# Mutating an antibody Fv against a cupin domain-containing protein

The starting design is an antibody Fv that sits against a patch of strands and loops on its target, a cupin domain-containing protein from Betaproteobacteria.

Target sequence: MGGPDYSPVFGGCVEGDRMMVAVMRAPAGKFADLHSHPNEQWIYILEGRLEFHIEDQVQILGPGAVIYIPAEKLHKAGALPDSDCVFFTCKDAASGLHGTKHPE

Starting design: VH: EVQLQQSGAELVRPGALVKLSCKASGFTFTGYSIHWVKQRPEQGLEWIGRIEPLIGLTIYDPKFQGKASITADTSSNTAYLQLSSLTSEDTAVYYCARIEVGSPYGALDYWGQGTSVTVSS VL: DIQMTQSPASLSVSVGETVTITCRASENIYNILAWYQQKQGKSPQLLVYAASNLADGVPSRFSGSGSGTQYSLKINSLQSEDFGNYYCQHDKSGKRITFGGGTKLEIK

Backbone model:
């Protein structure tokens, strides 16, 4: 999940006792910086296409894809230039909301 | 073998409602979105909308908002298209077709055989 | 809304000829373009996805090409079974599928 300094993604976030969930919009053609966080993270793509980087792999995924990001794994993502990408995401609440930006 | 088996032809009156079915076999139903496409006689193809069967998420072309209702039943691997307030403009062949969930290509890789709907005044 | 303009609307050709059908998008569609064949009385069948990838089972005489706003389907050494209608198609963000107007390919 991004913040202002390393991610252009925006949206609404709700935090429960053990989980936080959000619906996020990644603006067309914009990328979040490479980062990690202690939370596992799940992403479900509602609209658009997401270019996703984890470990040395790159995937381009469209609507309905489920993405799993293991705890502490470096990753970055961005919407392809043709449209915004809207996605649902969740993480555990105990590890905090923001990741750690990593120098590339 | 992948199959999308559509229900039989319908002859209906104006103002009526019809519900068409599309039964999937030979693939994991919830791994695909199901799309509906209209083709009027000697006309091109018009996309109506789609459903993601696992969560029931639907998206429609604005032209069909209020006309079409798309549903799916994962226990029977069947998608449905309901058309309401039928007019002569709804006389067409209706196809179901699939796109693999998560595919970035947006290509309809398998099509049902089509269902003919005739609205007679 | 993205408009897909397909040309020609119809084409009369002989078996053995080479045919090119074009599809122009109103804006860059980033190779998210498919081609379909529809024979008389049949449902459409996927020929090409992602502008240039042949679908399984499609003969190698078919090929797709293009980028940006301009895309083509080429049929080399046309066979009698290739006559019918051809459609291009784009999917914008999983929200809107748009088809071209079609090309009717007829025997001369």

HC and LC mark the binder's heavy and light chains, each numbered sequentially. All structures and binding effects here are computed, and none has been tested by experiment.

The heavy chain mainly covers the strands. HC E52 hydrogen-bonds to target Y44, and HC I55 lies against the same residue. In CDR-H3, HC V101 meets target G64, HC G102 forms backbone hydrogen bonds with target G62 and P63, and HC P104 rests on target R49 and I60.

The light chain mainly covers the loops. LC Y30 touches target P81 and D82, and LC I32 touches target R49 and D82. In CDR-L3, LC K92 and S93 hydrogen-bond to the target backbone at D82 and G48 respectively, while LC K95 forms a salt bridge with target E47.

## Step 1: HC G to M at position 102

Mutating G to M at HC position 102 decreases predicted affinity. Glycine bonds backbone to backbone with target G62 and P63, whereas the methionine variant has no reliable modeled placement. Such a close approach may leave little room for a side chain.

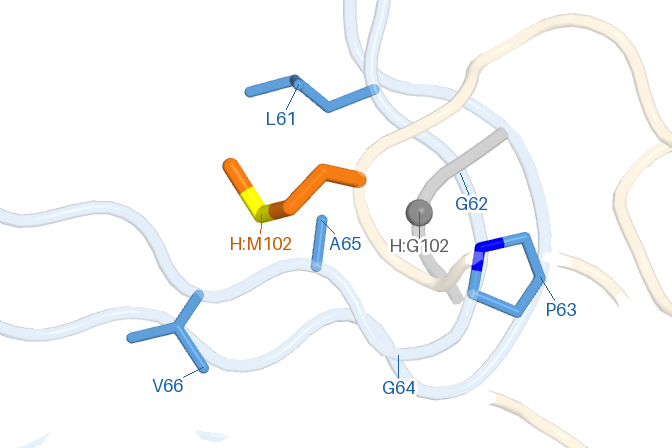
HC G to M at position 102, with the old side chain in gray, the new in orange and target L61 through V66 in blue. In every panel, a dashed line is a polar contact in that particular model; the description keeps to bonds found in a majority of the models.

## Step 2: LC S to G at position 93

The design with S to G at LC position 93 is superior by the score and becomes the best design so far. The backbone hydrogen bond to target G48 persists. Elsewhere, HC R50 gains a hydrogen bond to the backbone of target L46, while HC E52 loses its bond to target Y44. Glycine's small size and flexibility may let the loop settle more comfortably.

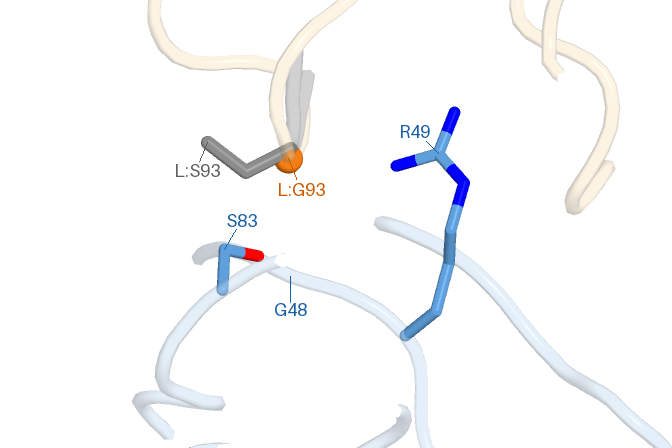
LC S to G at position 93, with target G48, R49 and S83.

## Step 3: LC G to K at position 94

With G to K at LC position 94, predicted affinity decreases sharply. Glycine only grazes target P63, yet replacing it leaves the binding arrangement uncertain. The loop may need a backbone shape that glycine adopts easily.

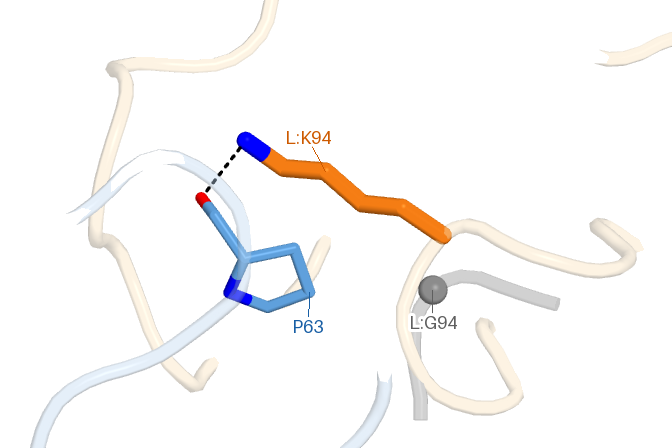
LC G to K at position 94, with target P63.

## Step 4: LC D to Q at position 91

Changing D to Q at LC position 91 gives a design far inferior by the score. Aspartate has no consistent target contact, and the glutamine variant cannot be placed reliably, so contacts do not explain the loss. Aspartate might support the loop's own shape.

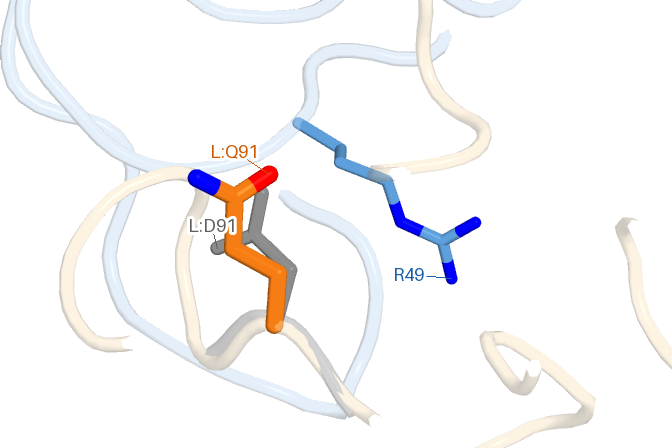
LC D to Q at position 91, with target R49.

## Step 5: HC G to H at position 102

Predicted affinity decreases with G to H at HC position 102. Where glycine bonds to target G62 and P63, histidine yields no dependable arrangement. Its ring probably faces the same shortage of space as methionine.

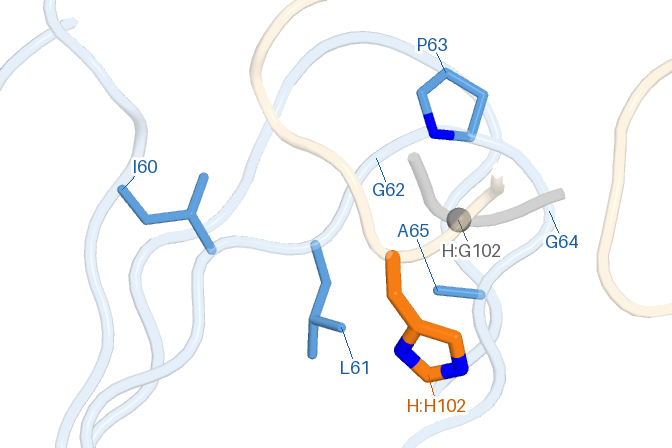
HC G to H at position 102, with target I60 through A65.

## Step 6: LC G to Y at position 93

The mutation G to Y at LC position 93 is far inferior by the score. Glycine lies backbone to backbone with target G48, but with tyrosine the model finds no convincing fit. An aromatic ring may be too bulky here.

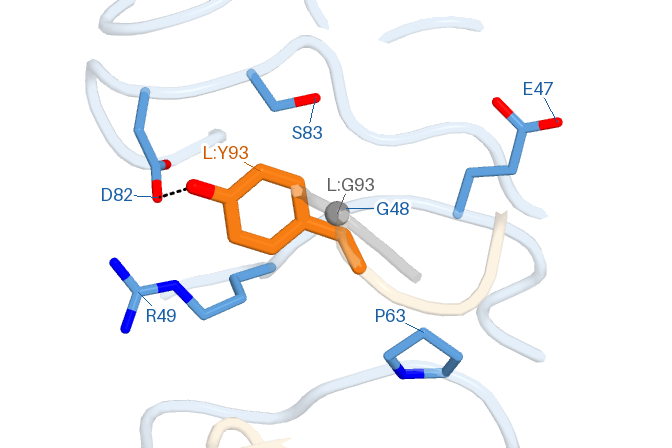
LC G to Y at position 93, with target residues including G48, D82 and S83.

## Step 7: HC P to Y at position 104

Mutating P to Y at HC position 104 decreases predicted affinity. Proline rests against target R49 and I60, while tyrosine's contacts cannot be assigned with confidence. Proline plausibly supplies both a compact surface and a restraint on CDR-H3.

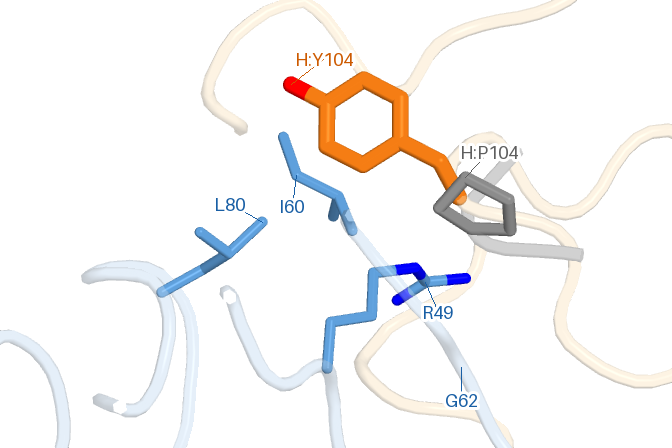
HC P to Y at position 104, with target R49, I60, G62 and L80.

## Step 8: HC G to D at position 102

For G to D at HC position 102, the decrease in predicted affinity is large. No trustworthy arrangement replaces glycine's bonds to target G62 and P63. Besides crowding the strand, aspartate may bury a charge without a partner.

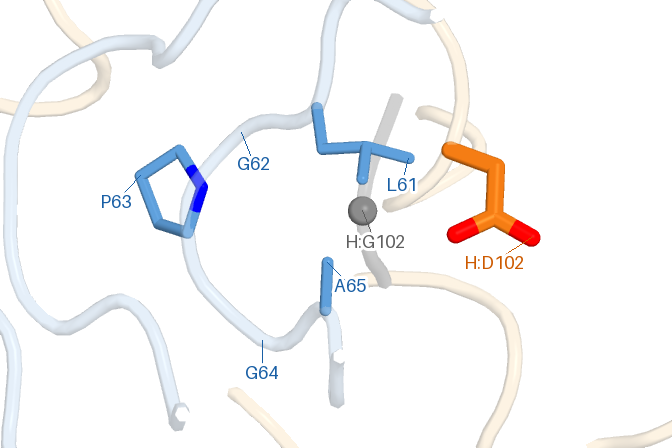
HC G to D at position 102, with target L61 through A65.

## Step 9: LC K to N at position 95

The mutation K to N at LC position 95 leaves predicted affinity essentially unchanged and is not kept. In the best design so far, lysine lies against target E47, and asparagine hydrogen-bonds to it instead. The backbones of HC S103 and LC D91 gain bonds to target R49, and that of LC G93 to target D82. However, LC I32 loses contact with both target residues, so gains and losses may cancel.

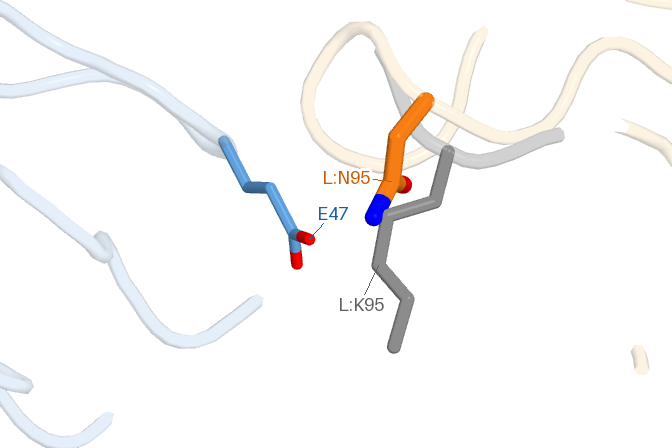
LC K to N at position 95, with target E47.

## Step 10: LC G to N at position 93

Predicted affinity decreases steeply with G to N at LC position 93. Glycine's backbone bond to target G48 gives way to an uncertain placement. Even a modest side chain seems to fit this spot poorly.

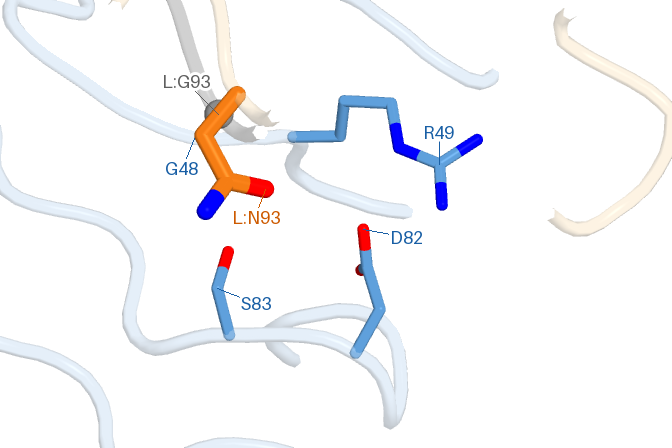
LC G to N at position 93, with target G48, R49, D82 and S83.

## Step 11: LC I to W at position 32

Changing I to W at LC position 32 greatly increases predicted affinity, and W32 joins LC G93 in the best design so far. Tryptophan keeps isoleucine's contacts with target R49 and D82 and also reaches target L80. HC E52 regains its hydrogen bond to target Y44, and the LC D91 backbone gains one to target R49. The broad indole ring probably suits this patch because it can lie against both an arginine and a nonpolar leucine.

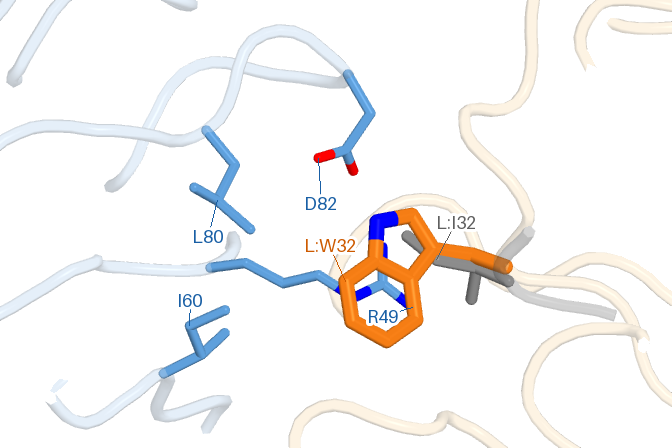
LC I to W at position 32, with target R49, I60, L80 and D82.

## Step 12: HC G to F at position 102

With G to F at HC position 102, the design is far inferior by the score. Glycine pairs with the backbone of target G62 and P63, whereas phenylalanine leaves the complex poorly defined. Flexible, charged and aromatic replacements all fare worse, which suggests a limit set by space or backbone shape.

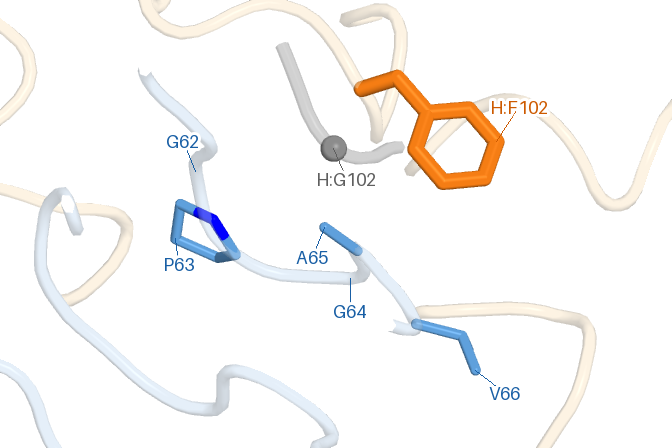
HC G to F at position 102, with target G62 through V66.

## Step 13: HC V to N at position 101

Predicted affinity increases with V to N at HC position 101, and the mutation is carried forward alongside LC G93 and W32. Both valine and asparagine sit against target G64, so the contacts do not explain the gain. A polar amide may be better suited to lying beside the target's backbone.

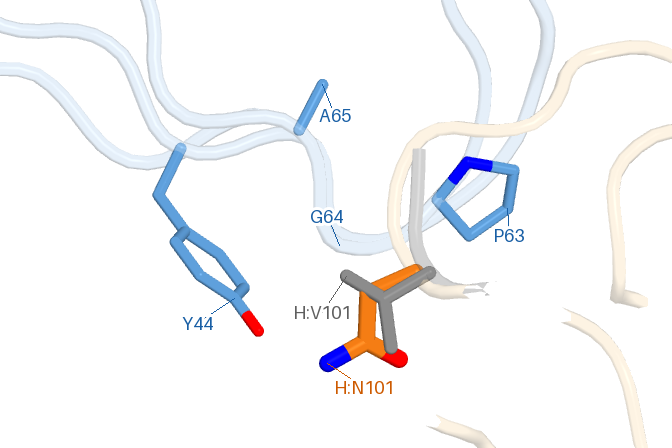
HC V to N at position 101, with target Y44, P63, G64 and A65.

## Step 14: HC I to V at position 55

The mutation I to V at HC position 55 is about level by the score, so isoleucine stays. Either side chain touches target Y44, suggesting that isoleucine's extra carbon contributes little.

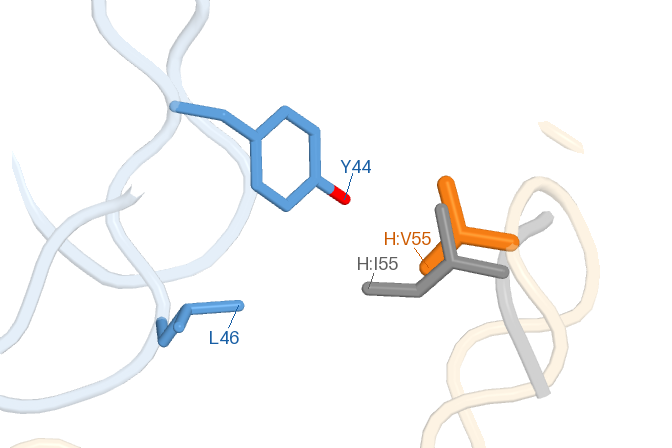
HC I to V at position 55, with target Y44 and L46.

## Step 15: LC G to K at position 93

Mutating G to K at LC position 93 greatly decreases predicted affinity. Lysine keeps the backbone bond to target G48, and both touches target S83 and bonds to it through the backbone. Salt bridges form from LC D91 to target R49 and from LC K95 to target E47.

Against this, LC W32 loses contact with target I60, LC K92 parts from target S83, and LC D91 loses its backbone bond to target R49. Accommodating lysine may shift the light chain out of a better fit. New contacts alone do not guarantee improvement.

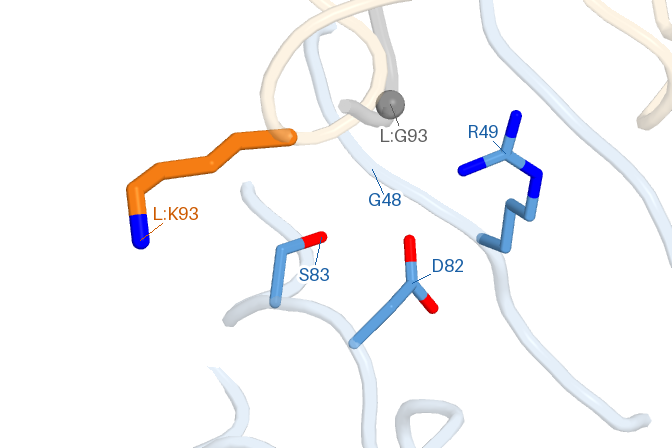
LC G to K at position 93, with target G48, R49, D82 and S83.

## Step 16: HC S to T at position 103

Predicted affinity holds roughly steady with S to T at HC position 103, and serine is retained. Both residues only brush target G62 and P63, so the added methyl group appears to matter little.

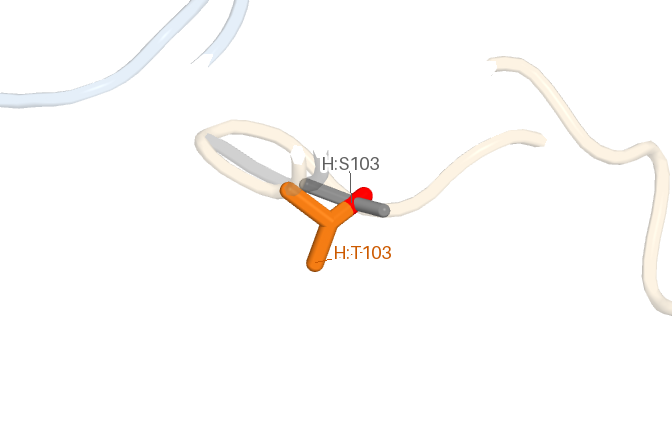
HC S to T at position 103, with no target residue near enough to be drawn.

## The final design

The best design overall combines S to G at LC position 93, I to W at LC position 32 and V to N at HC position 101. It is far superior to the start by the score, and its interface is predicted with moderate confidence.

Final design: VH: EVQLQQSGAELVRPGALVKLSCKASGFTFTGYSIHWVKQRPEQGLEWIGRIEPLIGLTIYDPKFQGKASITADTSSNTAYLQLSSLTSEDTAVYYCARIENGSPYGALDYWGQGTSVTVSS VL: DIQMTQSPASLSVSVGETVTITCRASENIYNWLAWYQQKQGKSPQLLVYAASNLADGVPSRFSGSGSGTQYSLKINSLQSEDFGNYYCQHDKGGKRITFGGGTKLEIK

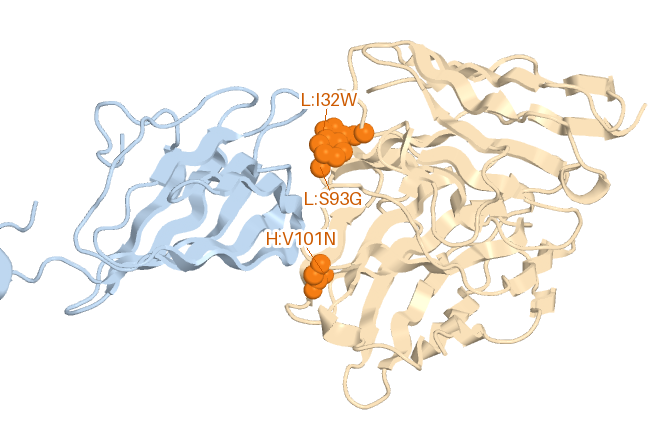
The whole final complex, with the target pale blue, the binder pale orange and side chains that differ from the start as orange spheres.

## What this target wants from a binder

The predictions favor a broad aromatic side chain at LC position 32, where tryptophan covers target R49, I60, L80 and D82. They also favor close backbone pairing, with HC G102 against target G62 and P63 and LC G93 against target G48. In CDR-H3, asparagine is preferred to valine at HC position 101, beside target G64, and proline to tyrosine at HC position 104, beside target R49 and I60.

Other modeled contacts come from positions never varied: HC R50, E52 and I59 meet target L46, Y44 and E47 respectively, while LC Y30 and K92 meet the target loop from P81 to S83. There is some latitude at HC position 55 (isoleucine or valine), HC position 103 (serine or threonine) and LC position 95 (lysine or asparagine).

The predictions argue against adding side chains at HC G102 or LC G93. They also disfavor lysine in place of LC G94 and glutamine in place of LC D91, perhaps because those residues shape the loop. Added bulk is favored over target R49 and L80, and glycine where the two backbones meet.